Tuning an antibody Fv against ferrous iron transport protein A

The target is ferrous iron transport protein A from Neobittarella massiliensis: MRAKELPARTLRDLRPGQSGRVGEVGGSGPLRTRLLELGLTPGVRVLVKKVAPFGDPIEISLRGYVLSLRKSQAQEITLAGR

The starting Fv, with its heavy and light chains each numbered sequentially: VH: EVQLVESGGGLVKPGGSLKLSCTASGFTFSSYFMSWVRQTPEKRLEWVAFINPSGSLAYYPDTVKGRFTISRDNAENTLYLQMSSLKSEDTAIYYCAREFKIFYDYWGLGTTLTVSS VL: DIQMTQSPSSLSASLGGRVTITCKASQDVFEDLAWYQHKPGKGPRLLIHYASSLQPGIPSRFSGSGSGRDYSFSISNLEPEDVATYYCLQSDGPSSFGAGTKLELK

Predicted structure:
Amino acid sequence: MRAKELPARTLRDLRPGQSGRVGEVGGSGPLRTRLLELGLTPGVRVLVKKVAPFGDPIEISLRGYVLSLRKSQAQEITLAGR
Amino acid sequence: EVQLVESGGGLVKPGGSLKLSCTASGFTFSSYFMSWVRQTPEKRLEWVAFINPSGSLAYYPDTVKGRFTISRDNAENTLYLQMSSLKSEDTAIYYCAREFKIFYDYWGLGTTLTVSS
Amino acid sequence: DIQMTQSPSSLSASLGGRVTITCKASQDVFEDLAWYQHKPGKGPRLLIHYASSLQPGIPSRFSGSGSGRDYSFSISNLEPEDVATYYCLQSDGPSSFGAGTKLELK
């Protein structure tokens, strides 16, 4: 058992310089629709670039552009394999 | 069944403007990210514009940023590319492309823009 | 910007033969790579996505492989309808294509 570090389960769990693929997008209907509209769709690779001085929001890169995402939004995005 | 039909190409002088259209059928247009991709006379393929399903987010490479505007009318199942300040380098066949899992799975036949004095 | 170096620029092969085309990315693209067939007067046709996954309806004589920066595409048992130009596409960053490979049959 590897108890020292748990694998990232949502986009919120990624540290600066880490990436993951979007698995599922959760949340309420309006929140889910907004996240999908921003391009956070299943299969897209997302890189966490940096975290703001107060720990929120996080800056991410996807599809060749950059977005700011709140931790509450990032926790709704599960990571898929690969 | 999925069809994308581009139109509006033609001959334009440098500095001119032209608007391309792409009509979609056979799928729920309003649910898809869409792009314009062009093929230059040298047979290179270049992405030139990207738009989200609602039309609220658009992105461009630096080569066309500020000169090209992608838009969509979901009620009319139509994608647009407004081009201005055209240059000879913009001469190309312009394709409308549908996104599926970050790749372009369906393309139209293209419409040709020629920018020449 | 991610540059895709595609090789060769052209090739000629016999019916029933096998060809291989390569693309090398300027940085890791994490298998966000597709292969397209393009014939004059038509739009490009998606053959392979995610480096190795065959699109539905595409014959299994088309295949793709690779990871990191290095990707390969092969056609076995060449047929007359395979005469076309082939392109790789990376979609990890802003989409960019290889320069293309023109395939002819001799």

Every structure and binding outcome here is computed by a model, not measured.

1. Q: Light Y50, in CDR-L2, hydrogen-bonds to the backbone of target G43. Does light Y50Q damage the interface? A: No, it likely benefits binding, and this variant becomes the current lead. The glutamine gives up that hydrogen bond and only grazes target R21, so the contacts do not explain the gain.

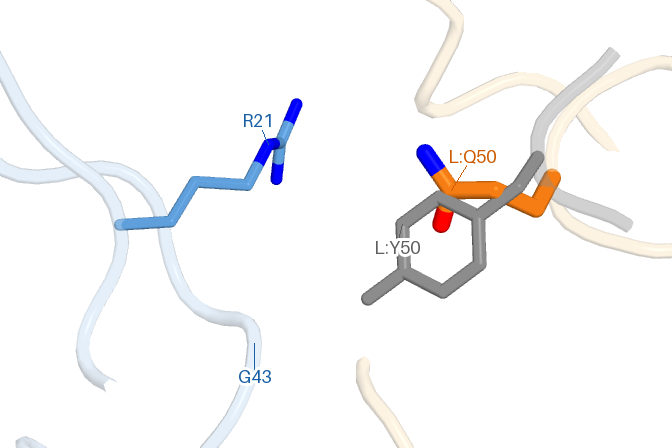
Light Y50Q near target R21 and G43, with the old side chain in gray, the new one in orange and target residues in blue. Here and below, any dashes link polar atoms that lie close in one sampled model; the discussion ignores those that don't recur across predictions.

2. Q: Heavy S56, in CDR-H2, just brushes target E37. Does heavy S56R leave binding unchanged? A: No, predicted binding goes down, so the serine stays. The arginine lands near target R34, and the two positive charges probably repel.

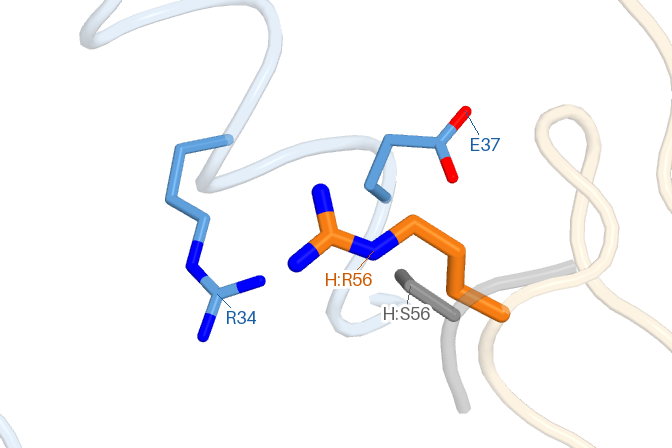
Heavy S56R with target R34 and E37.

3. Q: Heavy F33, in CDR-H1, rests against target G39. Relative to the current lead, would heavy F33R raise or lower binding? A: Lower it sharply, the model predicts. The arginine sits close to target R63, while heavy P53 loses its packing against target E37 and heavy S54 its backbone hydrogen bond there. Charge repulsion and the missing ring may both contribute.

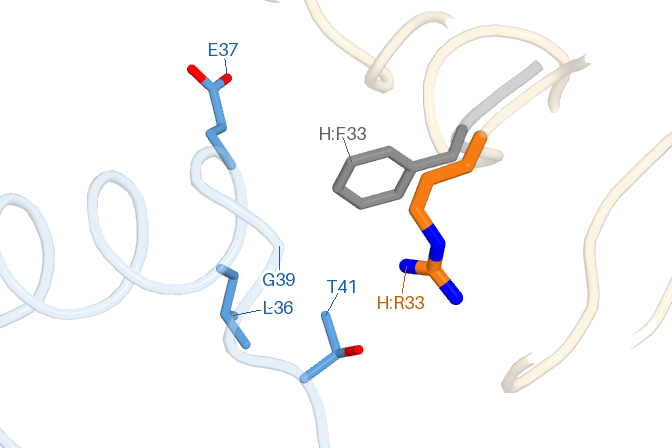
Heavy F33R with target L36, E37, G39 and T41.

4. Q: Heavy F50, in CDR-H2, leans on target Y65. Does heavy F50Y harm the interface? A: Yes, predicted binding suffers badly. The tyrosine still meets Y65 and also reaches target R63, so the contacts alone do not explain the drop. One possibility is that its hydroxyl is buried without a good partner.

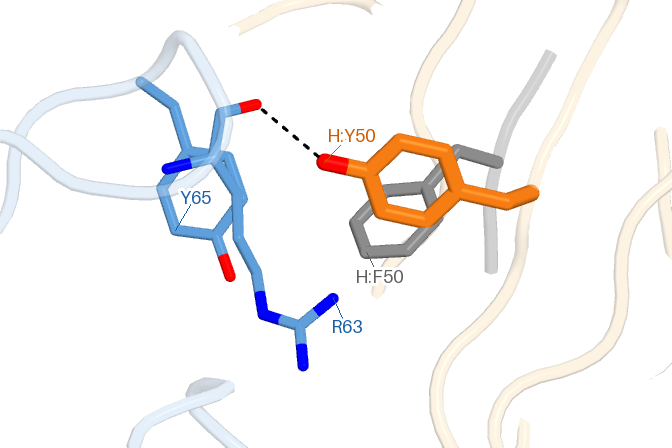
Heavy F50Y with target R63 and Y65.

5. Q: Heavy E99, in CDR-H3, forms a salt bridge with target R63. Is binding the same after heavy E99D? A: No, it is expected to fall. The bridge survives, but heavy I102 shifts from target V44 to R63, and light E31 loses a salt bridge with target R82. Holding the same partner with a shorter side chain may force the surroundings to rearrange.

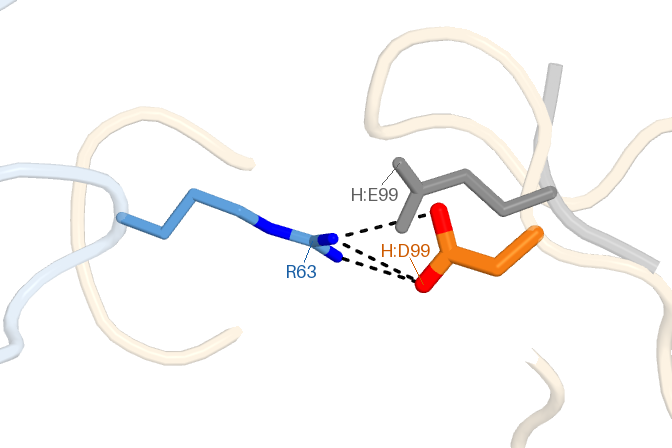
Heavy E99D with target R63.

6. Q: Heavy F33 still lies against target G39 in the current lead. Should heavy F33S strengthen or weaken binding? A: Weaken it greatly, by the prediction, so the phenylalanine stays. The model cannot place this variant reliably, leaving no contacts to interpret. Since both arginine and serine fare poorly here, the aromatic ring itself probably matters.

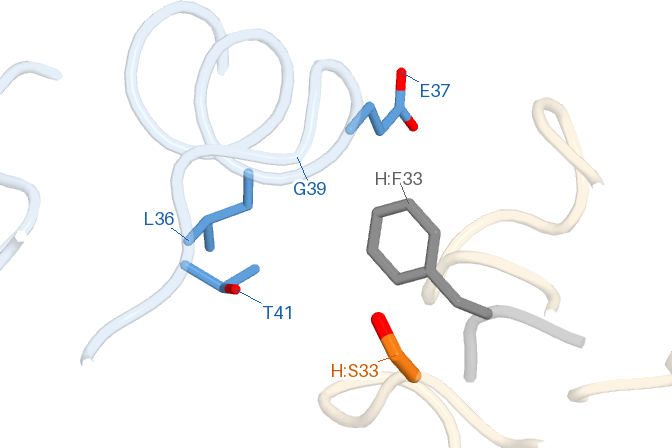
Heavy F33S with target L36, E37, G39 and T41.

7. Q: Heavy P53, in CDR-H2, sits against target E37. Does heavy P53F hurt the interface? A: No, predicted binding improves, and the mutation joins light Y50Q in the current lead. The phenylalanine covers target L36 and E37, and its backbone hydrogen-bonds to E37. Heavy F33 also gains contact with target T41 and R63. The benefit plausibly comes from a larger nonpolar surface and a backbone NH, which proline lacks.

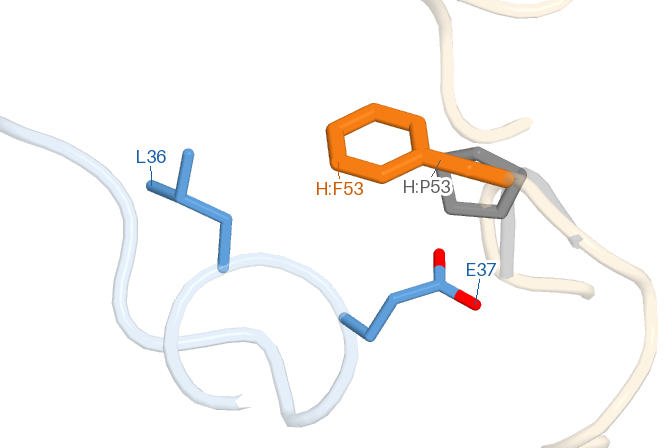
Heavy P53F with target L36 and E37.

8. Q: Heavy Y59, in CDR-H2, packs against target Y65. Does heavy Y59F leave binding unchanged? A: Yes, it is predicted to be about the same, and the current lead keeps its tyrosine. Phenylalanine makes the same contact, suggesting that the hydroxyl adds little.

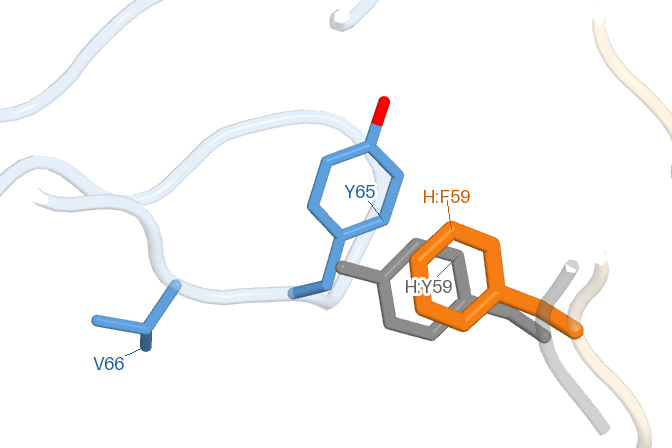
Heavy Y59F with target Y65 and V66.

9. Q: Light F30, in CDR-L1, lies along target R45 and hydrogen-bonds to target R21 through its own backbone. Would light F30Y raise or lower binding? A: Neither, according to the model, so it is not carried forward. Both contacts persist, presumably because they rely on the ring and backbone that the two residues share.

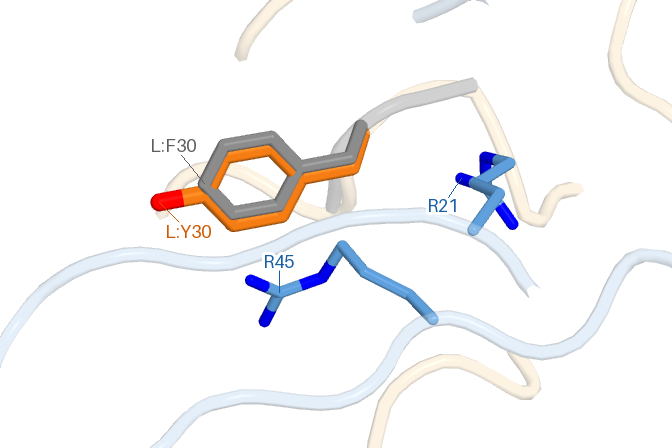
Light F30Y with target R21 and R45.

10. Q: Light P94, in CDR-L3, rests on target G64. Does light P94F damage the interface? A: No, binding is expected to benefit, and the mutation enters the current lead. The phenylalanine contacts target G64 and Y65 and forms a backbone-to-backbone hydrogen bond with target R63. As at heavy 53, the swap supplies both a ring and a backbone NH, and either could account for the gain.

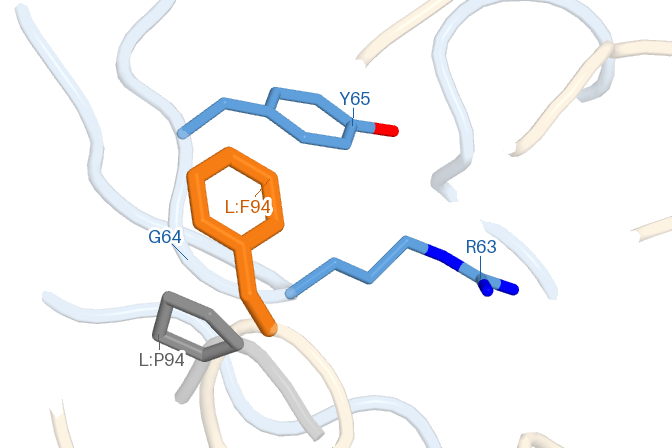
Light P94F with target R63, G64 and Y65.

11. Q: Light G93, next door in CDR-L3, makes only glancing contact with target R63 and G64. Does binding stay level with light G93Q? A: Yes, modelled binding hardly moves, and the glycine stays. The glutamine settles against G64, while heavy N52 stops packing against target E37. The two changes may offset each other.

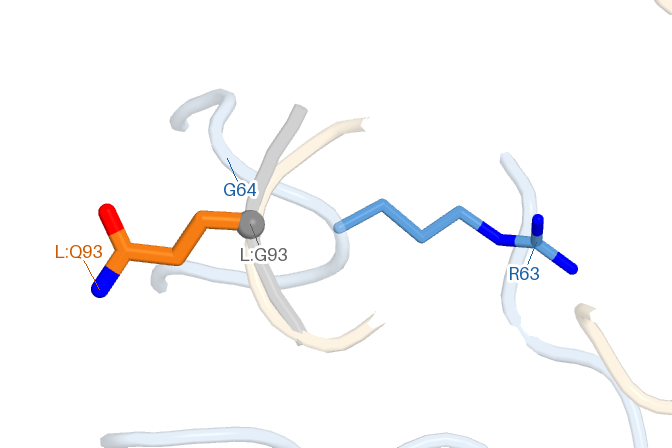
Light G93Q with target R63 and G64.

12. Q: Heavy Y59 still contacts target Y65. Relative to the current lead, would heavy Y59M push binding up or down? A: Neither is predicted, so the mutation is set aside. Methionine keeps the Y65 contact, though heavy F33 loses touch with target E37. Together with Y59F, this suggests that nonpolar bulk is enough here, aromatic or not.

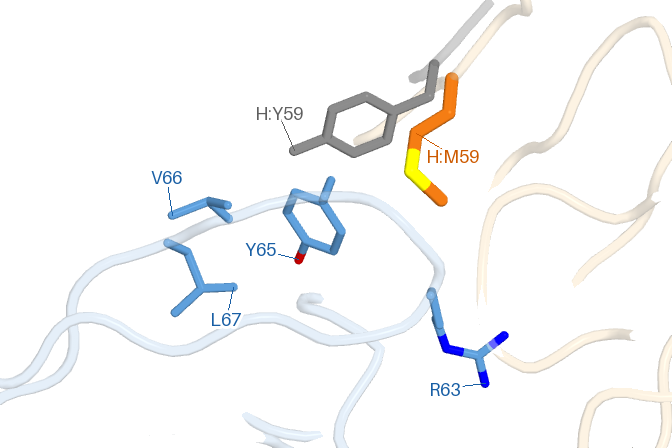
Heavy Y59M with target R63, Y65, V66 and L67.

13. Q: Heavy S54, in CDR-H2, hydrogen-bonds to target E37 through both backbone and side chain. Does heavy S54Y harm the interface? A: No, predicted binding holds, and the current lead is unchanged. The tyrosine keeps the backbone bond and trades the other for packing against E37. Heavy S56 picks up a hydrogen bond to E37, which may compensate.

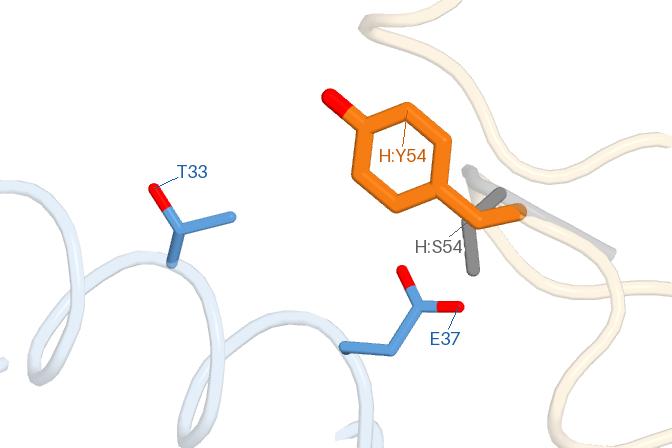
Heavy S54Y with target T33 and E37.

14. Q: Heavy S54 thus retains its hydrogen bonds to target E37. Does heavy S54T leave binding unchanged? A: Yes, roughly so in the model, and the serine stays. Threonine hydrogen-bonds to E37 and presses against it but loses the backbone bond, while heavy F33 and N52 no longer pack against E37. This position seems able to engage the glutamate in several comparable ways.

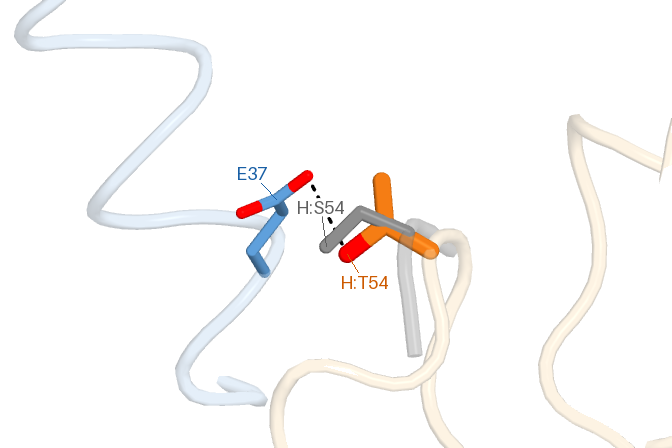
Heavy S54T with target E37.

15. Q: Light D32, in CDR-L1, forms a salt bridge with target R21. Would light D32W be expected to raise or lower binding? A: Lower it, most likely, so the aspartate stays. The tryptophan lies against target R21 and G43, but that packing apparently cannot replace the charge pair.

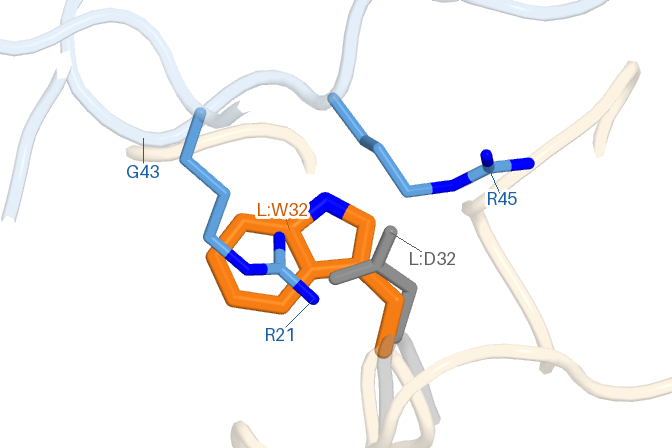
Light D32W with target R21, G43 and R45.

The best design combines light Y50Q/P94F with heavy P53F. It is predicted to bind far better than the starting Fv, and its interface is modelled with confidence.

Its sequence: VH: EVQLVESGGGLVKPGGSLKLSCTASGFTFSSYFMSWVRQTPEKRLEWVAFINFSGSLAYYPDTVKGRFTISRDNAENTLYLQMSSLKSEDTAIYYCAREFKIFYDYWGLGTTLTVSS VL: DIQMTQSPSSLSASLGGRVTITCKASQDVFEDLAWYQHKPGKGPRLLIHQASSLQPGIPSRFSGSGSGRDYSFSISNLEPEDVATYYCLQSDGFSSFGAGTKLELK

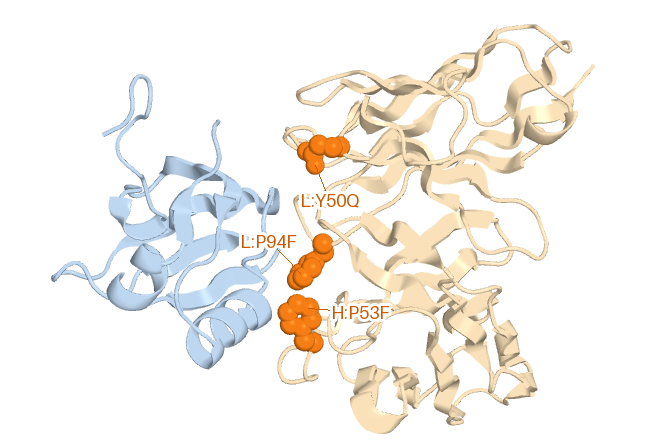
The whole final complex, with the target in pale blue, the binder in pale orange, and heavy P53F and light Y50Q/P94F as orange spheres.

So what does this target want from a binder? The predictions favor acidic partners for its arginines: heavy E99 for target R63, light D32 for target R21 and, though never varied, light D92 for target R45. Reach seems to count too, since glutamate does better than aspartate at heavy 99.

They also favor phenylalanine at heavy 33 and 53, over the target stretch from L36 to T41, and at light 94, against target G64 and Y65. Heavy 53 and light 94 both make backbone hydrogen bonds that the original prolines do not. Heavy N52 and S54 add hydrogen bonds to target E37, while heavy L57 and I102, both untested, supply nonpolar contacts. At light 50, glutamine is preferred to tyrosine for reasons that remain unclear.

There is latitude at heavy 59 (tyrosine, phenylalanine or methionine), heavy 54 (serine, threonine or tyrosine), light 30 (phenylalanine or tyrosine) and light 93 (glycine or glutamine). The predictions argue against placing arginine near target R34 or R63, removing the ring at heavy 33, adding a hydroxyl to heavy F50, or trading the salt bridge at light 32 for bulk.